# Tuning a minibinder against a LON substrate-binding domain protein

The target is a LON peptidase substrate-binding domain-containing protein from a Planctomycetota bacterium, possibly just one domain of it.

Target sequence: MRPPGQMPLFPLPDHVLLPGVPAPYRVFEPRYRALVRDLLEIAPEQRWLAMPRLAMGWEADYADSPAFLPMASASLVTRIEPAADGQFHILVLGQVRVRLTEIPSSRPYRLASAEVVDDLTAAGEDATASMRRLLGHLTALGDRIDLPPEECARLLAAEDGHAQLVDRLASLLLAKADDRQDVLESRYLPQRIAIIERTLARFSEKQQSIGDRWKPSAN

Starting minibinder, 68 residues: SISLIIKLIFMLLFLENSKDPDEAEDLLEDIEDQIEESDDEDDEEYKQVKKNILSEAEEVVYFRKENS

A model of the two together, with the target as the first chain:
């Protein structure tokens, strides 16, 4: 799905939406209710928006025009449901990394031009090797909890565009907006994978600390 | 625990790859049950990860109902 060259902005405090990730939102602010009403006037496959993260200090300027970080996911609004008092519930699906440059808006909400940001490709084998190691690691972890290793491997292999799997894992595993923004801004897939691997290692250290009194002999 | 987190991630992947809406709803219930049965309310990071997984599972099921 190809994003348009410009789109409305729906920036929220401390929130980062990654490509491939669905997320629900309640739309209650007048400016963003106008955004949703405008989207209802166009074809469903053209209902794009971007959700850039607000820059530090946004609290003072939130109602006006706080600065935002330019790297974001161009995203589709896949469902719009009216709610009480002219509000909406929407479902948004992250699609692709874009760099945003704000442009003038005649509407209550902001607009930006959007340029698709492709992944940097150094030697392609580095990305392939990193991905194979991650998939092997996940499969091994699944095996330790009695999930069938061939089924887990087949399931991971069925993911079209393994890069999107990494972004989805980041969305699941990373609790902080800062960490999610780091993944979003990492144009080099092995760098994103390294963030995931460090997070998995940190979780493993937590479990090892708790279970030290039951430490198996097979260290 | 990382074991539960990994199990939940694979259950989410199974759910996403299921073409049977009844199977997808059963997997969502299983995810809900696994999270409810877990007793790690003391670790805010694990709680947030579990919430992330459940939220994505719910949205996948909801999305399919609206587009089927």
């Amino acid at each position: 799905m190809r994003p348009p060259g410009q789109m409305p902005l729906f920036p929220l405090p401390d929130h980062v939406l990654l490509p491939g990730v669905p997320a629900p939102y309640r739309v209650f602010e007048p400016r963003y209710r106008a955004l949703v009403r405008d989207l209802l006037e166009i074809a469903p496959e053209q209902r794009w928006l971007a959700m850039p993260r607000l820059a530090m200090g946004w609290e003072a300027d939130y109602a006006d025009s706080p600065a935002f970080l330019p790297m974001a996911s161009a995203s589709l609004v896949t469902r719009i449901e009216p709610a009480a008092d002219g509000q909406f519930h929407i479902l948004v699906l992250g699609q692709v990394r874009v760099r945003l440059t704000e442009i003038p808006s005649s509407r209550p909400y902001r607009l930006a031009s959007a340029e698709v940001v492709d992944d940097l490709t150094a030697a392609g084998e580095d990305a392939t090797a990193s991905m194979r190691r991650l998939l092997g690691h996940l499969t091994a972890l699944g095996d330790r909890i009695d999930l069938p290793p061939e089924e887990c491997a087949r399931l991971l292999a069925a993911e079209d565009g393994h890069a999107q799997l990494v972004d989805r894992l980041a969305s699941l595993l990373l609790a902080k907006a800062d960490d999610r923004q780091d993944v979003l801004e990492s144009r080099y897939l092995p760098q994103r994978i390294a963030i995931i691997e460090r997070t998995l290692a940190r979780f493993s250290e937590k479990q090892q600390s708790i279970g030290d009194r039951w430490k198996p002999s097979a260290n | 625990s990382i074991s539960l987190i990994i199990k939940l991630i694979f259950m989410l992947l199974f759910l996403e790859n299921s073409k049977d809406p009844d199977e997808a709803e059963d997997l969502l219930e299983d995810i809900e049950d696994q999270i409810e049965e877990s007793d790690d309310e003391d670790d805010e990071e694990y709680k947030q990860v579990k919430k992330n997984i459940l939220s994505e599972a719910e949205e996948v099921v909801y999305f399919r109902k609206e587009n089927s």

The binder's first helix lies along a hydrophobic target surface that includes L141, I145, L155 and L169. Its third helix runs from target F203 past L172 to the strands bearing P22, P24 and R79. Residues V21 to P24, and all those numbered above 68, are the target's; the others named here, and all mutations, are the binder's.

Every structure and binding verdict here comes from computation, not experiment. Each trial mutates the reference, the best design so far, which is initially the starting design.

## 1. What do S1V, F10H and E56D do?

S1 grazes target Q207, F10 sits among L138, G142, L147, C152 and L156, and E56 rests against P22 and L172. The variant comes out far behind in the prediction. V1 hydrogen-bonds to Q207 through its backbone and D56 pairs with R168, but H10 reaches only I145 and L147. Polar histidine probably suits this greasy pocket poorly.

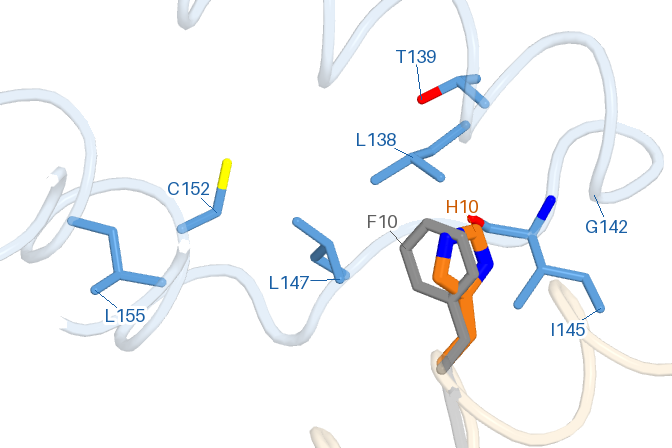
F10H near target I145, L147 and C152, with the old side chain gray, the new one orange and target residues blue. Here and below, any dashes link polar atoms that lie close in one sampled model; a bond that most other predictions lack is treated as absent in the text.

## 2. How do I6E, F10P and E16Q fare?

I6 touches target L141 and I145, F10 fills its pocket, and E16 forms a salt bridge with R168 near like-charged E159. The score is about level, so the reference stays. E6 meets L141 and S204, P10 meets L141, G142 and I145, and Q16 only brushes R168. New contacts from I2 to L141 and R144 may offset losing the ring.

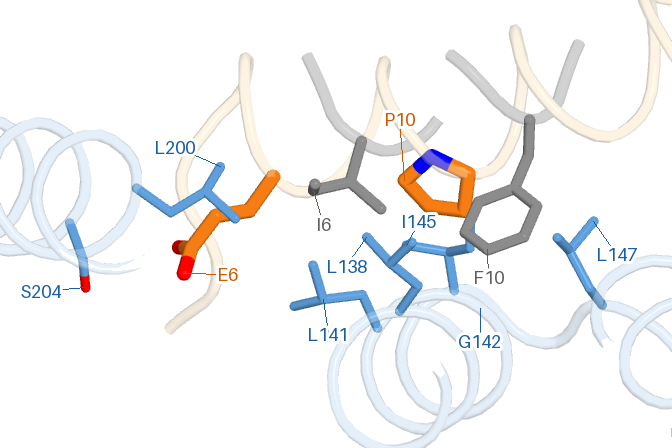
F10P and I6E beside target L141, G142, I145 and S204.

## 3. What about I6W, K7L, F10Y and I53M?

I6 and K7 flank target I145, F10 occupies the pocket, and I53 touches L172. The calculation strongly disfavors this set. L7 and M53 keep their partners, while W6 and Y10 both press on L138 and L141. The binder shifts, perhaps crowded by the larger rings, and loses the E45 bridge to K206 and N52's hydrogen bonds to the target backbone.

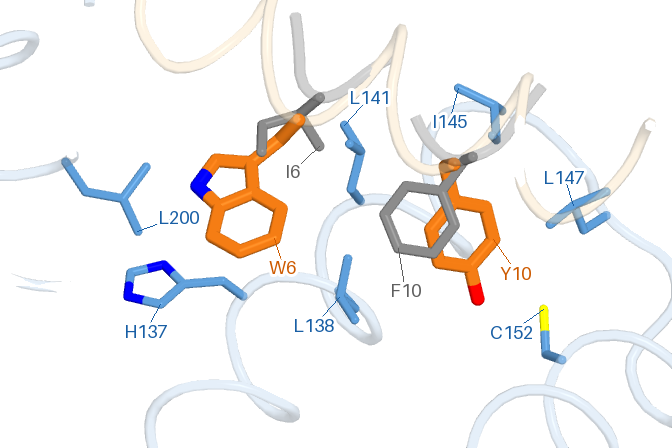
F10Y and I6W among target H137, L138, L141 and L147.

## 4. Where do I9L, E16Q, E45S and F63P lead?

I9 contacts target L169 and L173, E16 pairs with R168, E45 bridges R202 and K206, and F63 touches T78. This is expected to be a much weaker binder, and it cannot be placed reliably. Lost salt bridges and a proline in the third helix are plausible causes.

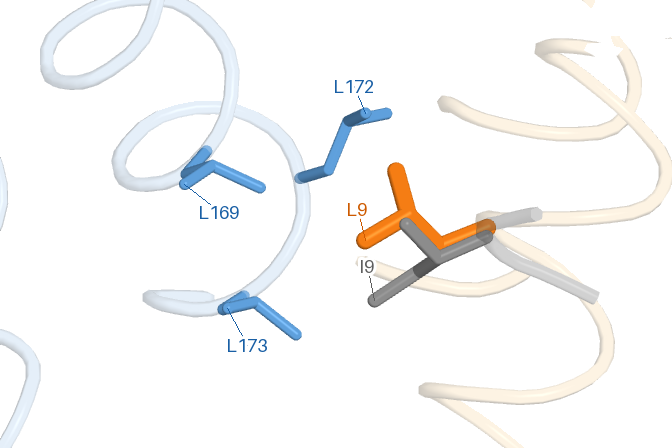
I9L near target L169, L172 and L173.

## 5. What follows from I6F, E45D and F63T?

I6 lies against target L141 and I145, E45 bridges R202 and K206, and F63 meets T78. The result is far inferior by the score. F6 trades I145 for L138 and L200, T63 skims L91, and the shorter D45 bridges only R202. Both bulk at position 6 and lost reach at 45 may contribute.

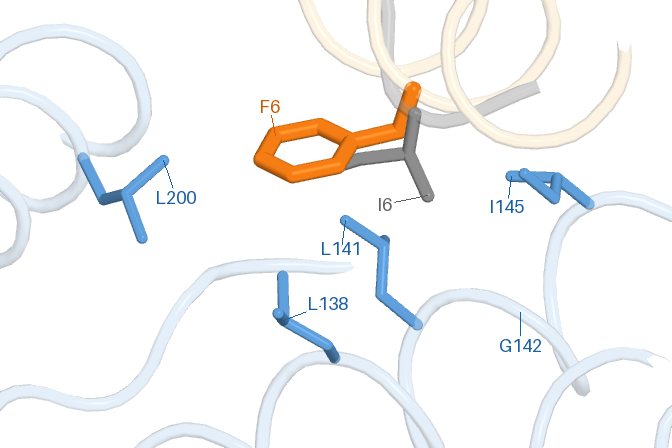
I6F among target L138, L141 and L200.

## 6. How do I2T, F10Y and E45F compare?

I2 contacts target F203 and Q207, F10 sits in its pocket, and E45 pairs with R202 and K206. The prediction puts the variant far behind. T2 keeps its neighbors and Y10 hydrogen-bonds to the backbone of L138 and T139, but loses L156. F45 retains F203 without either salt bridge, a likely cost.

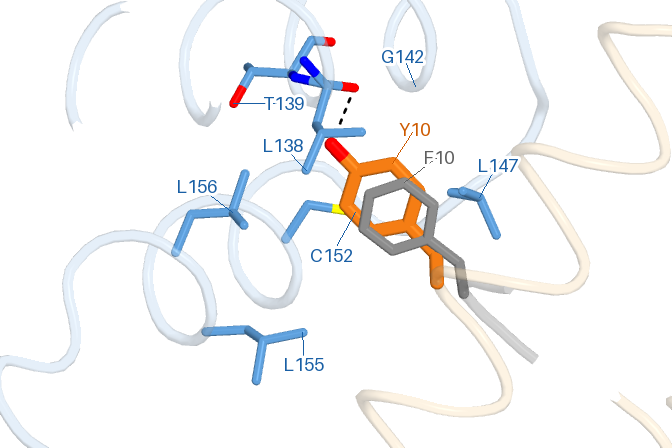
F10Y near target L138, T139, L147 and C152.

## 7. What do I6M, E56Q, E59R and E66F bring?

I6 touches target L141 and I145, E56 meets P22 and L172, E59 covers P22, P24 and L91, and E66 pairs with R79. The calculation shows no clear preference, and the reference stands. M6 keeps L141 and R59 lies on A23 and P24. Hydrogen bonds from Q56 to the P22 backbone and from the F66 backbone to R79 may compensate for the lost bridge.

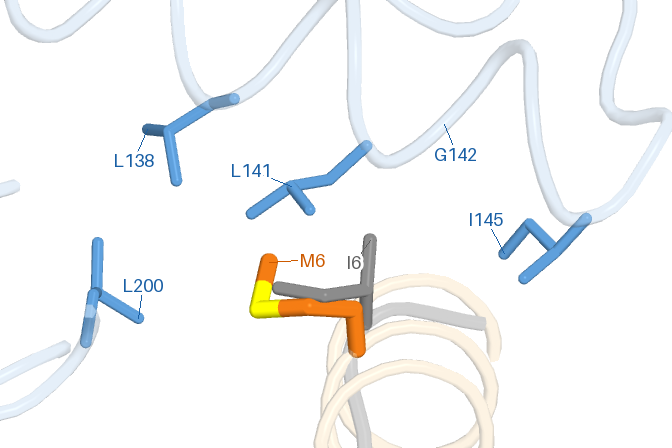
I6M beside target L141 and I145.

## 8. What happens with Q48L and E66A?

Q48 rests on target A175, and E66 forms its salt bridge with R79. A weaker binder is expected. L48 still meets A175, but A66 hardly reaches R79, and N52 loses its hydrogen bond to the L172 backbone. These polar losses may outweigh new hydrophobic contacts elsewhere.

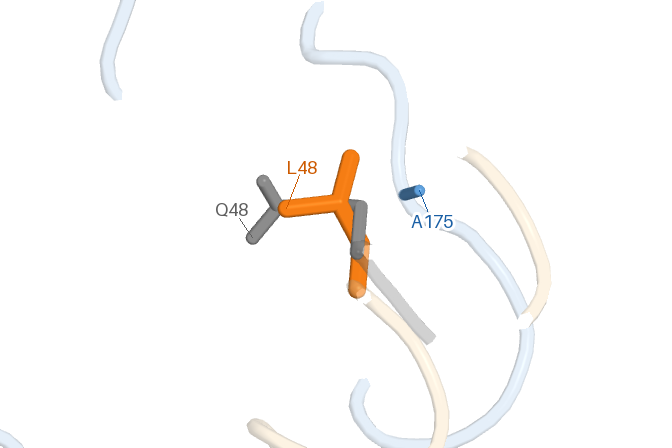
Q48L next to target A175.

## 9. What do S3L and E16R do?

S3 only grazes target I145 and Q207, while E16 sits between attractive R168 and repulsive E159. The pair comes out ahead in the prediction and becomes the reference. L3 now lies against R144 and I145, and I2 gains L141, probably burying more nonpolar surface. R16 escapes repulsion from E159 but faces like-charged R168, so its contribution is unclear.

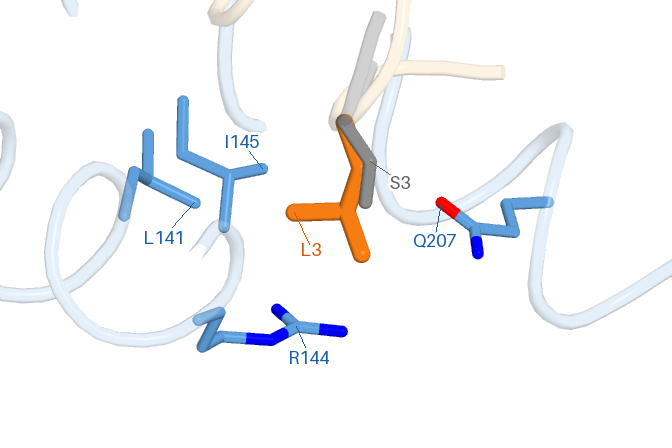
S3L near target R144, I145 and Q207.

## 10. How do L12H, L13F and I53V fare?

L12 and I53 both touch target L172, and L13 touches L155. The calculation favors this variant, making it the new reference. H12 and V53 keep L172, while F13 reaches L165 and L169, and N52 gains a hydrogen bond to the L174 backbone. The ring plausibly fills this leucine-lined space better, though no trial isolates it.

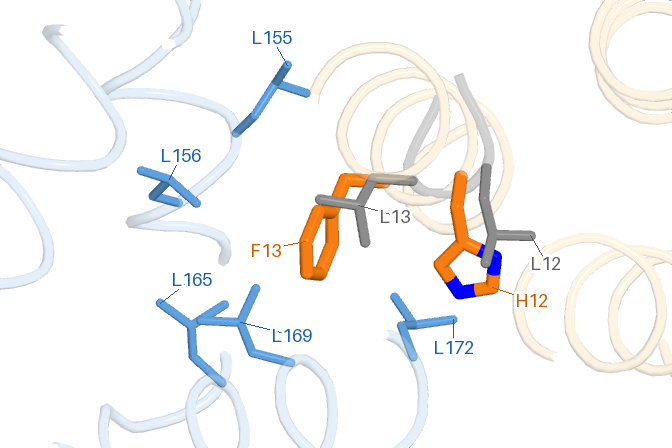
L13F and L12H among target L165, L169 and L172.

## 11. What about R16H, N17H, D43I and E45I?

R16 lies against target R168, N17 skims L155 and A158, D43 pairs with K206, and E45 with R202 and K206. By the score, the variant is far inferior. H16 keeps R168, H17 hydrogen-bonds to E159, and I43 and I45 touch I210 and F203. Leaving the basic patch without its acidic partners is the likeliest problem.

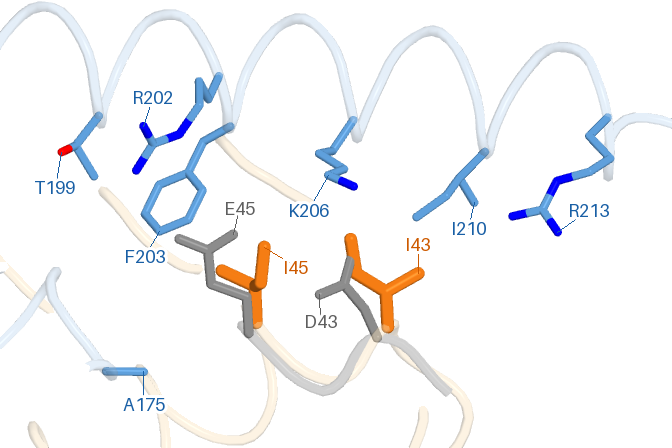
E45I and D43I near target R202, F203, K206 and I210.

## 12. Where do I5L, F13V, E45K and E59P lead?

I5 touches target F203, F13 meets L165 and L169, E45 bridges R202 and K206, and E59 covers P22, P24 and L91. Predicted binding is much weaker, with no dependable docking arrangement. Lysine facing positive charges, a smaller residue at 13 and a helical proline could each be responsible.

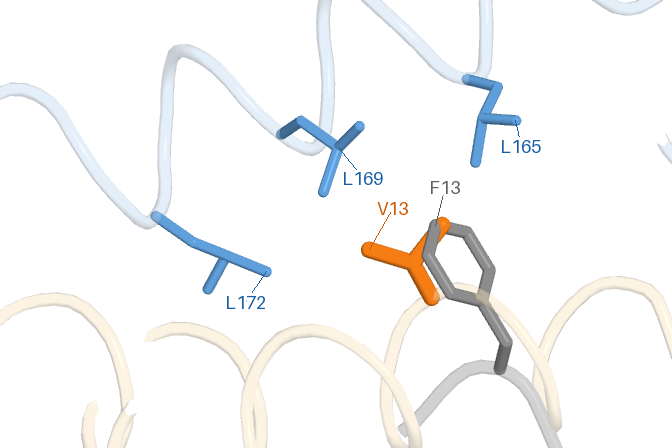
F13V near target L165, L169 and L172.

## 13. What follows from S1A, R16Y, Y46F and E56G?

S1 brushes target Q207 and R16 touches R168. Y46 hydrogen-bonds to the F203 backbone, and E56 to S171. This set is disfavored by the calculation. A1 and Y16 gain hydrogen bonds to Q207 and R168, but F46 loses its own and G56 makes no lasting contact. Glycine may also loosen the helix.

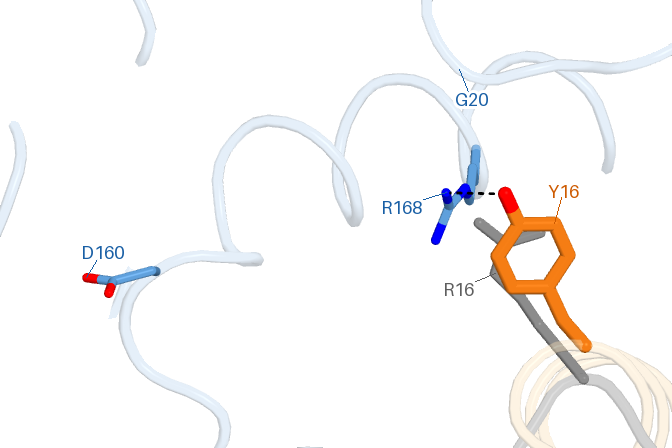
R16Y beside target R168.

## 14. How do L3I and F13Y compare?

L3 spans target R144 and I145, and F13 contacts L165 and L169. The variant falls behind in the prediction. I3 keeps only R144, while Y13 hydrogen-bonds to the backbone of L165 and L169. Losing I145 or burying a hydroxyl could explain the drop.

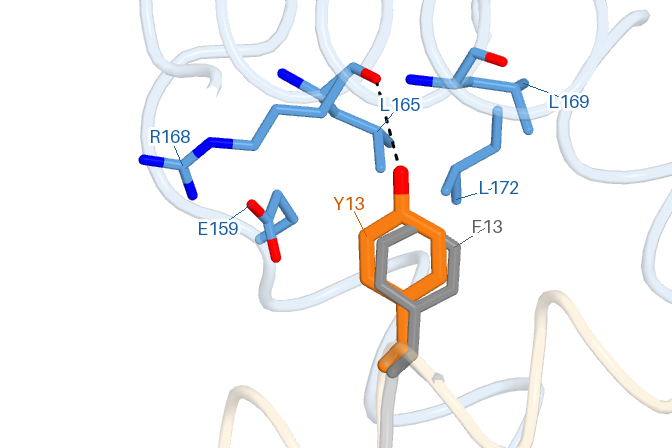
F13Y among target L165, R168 and L169.

## 15. What do I5Q, F10R, Y46M and E66R bring?

I5 and Y46 touch target F203, F10 meets L147, C152 and L156, and E66 pairs with R79. This is expected to be a far weaker binder, and its placement is uncertain. Arginine probably suits neither the hydrophobic pocket nor a position facing R79.

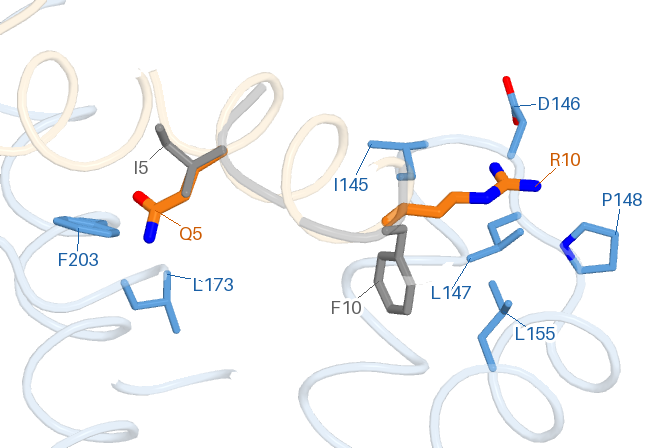
F10R and I5Q near target L147, L155 and F203, with the variant overlaid on the earlier design's pose.

## 16. What happens with L3E, F13Y and E59Q?

L3 lies on target R144 and I145, F13 on L165 and L169, and E59 on P22, P24 and L91. The prediction is roughly a tie, leaving the reference in place. E3 keeps I145, pairs with R144 and hydrogen-bonds to Q207. Y13 meets L156 and L165, and Q59 keeps its partners. Tyrosine at 13 thus seems tolerable, perhaps because position 3 compensates.

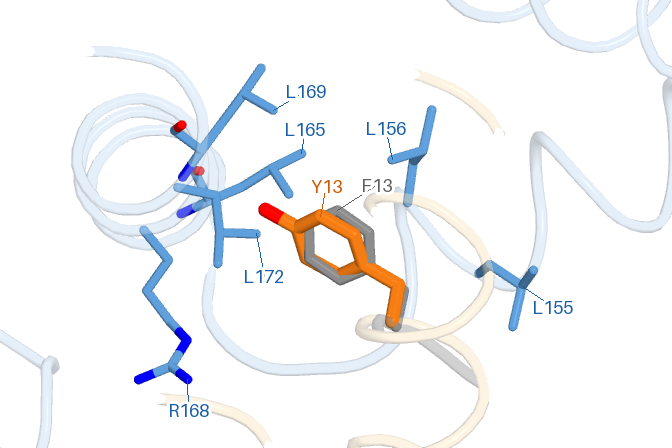
F13Y among target L156, L165 and L169.

## 17. What do F14Q, E29D, E37D and E59I do?

F14 touches target L147 and L155, and E59 covers P22, P24 and L91. E29 and E37, in the second helix, have no lasting target contacts. The variant is superior by the score and becomes the reference. Q14 keeps L155, both aspartates stay clear of the target, and I59 adds A23. Isoleucine probably suits this nonpolar patch better than glutamate, although the mutations are not tested separately.

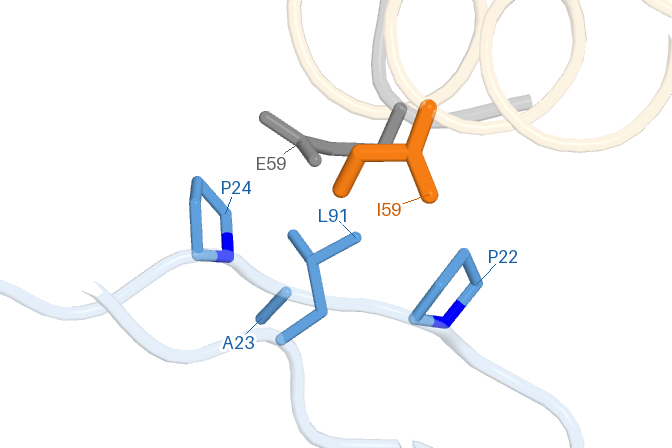
E59I against target P22, A23, P24 and L91.

## The best design

The trial 17 design carries S3L, L12H, L13F, F14Q, E16R, E29D, E37D, I53V and E59I. It comes out far ahead of the start in the prediction, with a confidently modelled interface.

Final sequence: SILLIIKLIFMHFQLRNSKDPDEAEDLLDDIEDQIEDSDDEDDEEYKQVKKNVLSEAEIVVYFRKENS

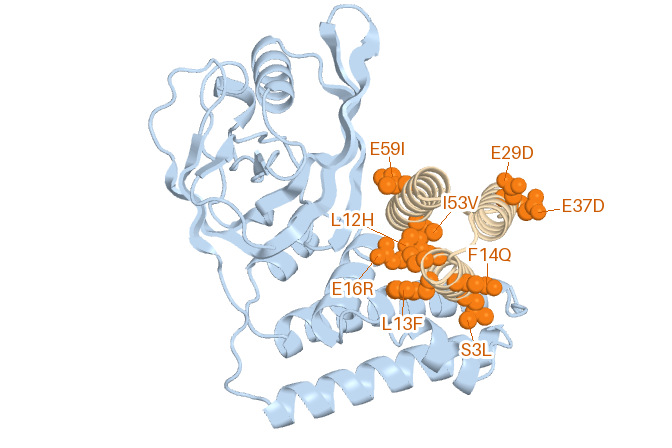
The final complex, with the target pale blue, the binder pale orange and side chains that differ from the start as orange spheres.

## What this target wants

Every trial combines mutations, so these preferences are inferences. The predictions favor a largely hydrophobic first helix: I2 against target F203, L3 against R144 and I145, I9 against L172 and L173, F10 in the L147 and C152 pocket, and F13 near L165 and L169. Position 3 also appears to accept glutamate. Variants with large aromatics at 6, or histidine, tyrosine or arginine at 10, all fall far behind, although one with proline at 10 holds level.

Further along, the predictions favor acidic D43 and E45 facing target R202 and K206; every variant replacing E45 is strongly disfavored. They also favor keeping Y46 against F203, N52 and E56 as hydrogen-bond partners around S171, and a nonpolar residue such as isoleucine at 59. Y62 and E66 hold target R79. Proline or glycine in the third helix, and positive charges at 45 or 66, appear only in disfavored designs and are best avoided.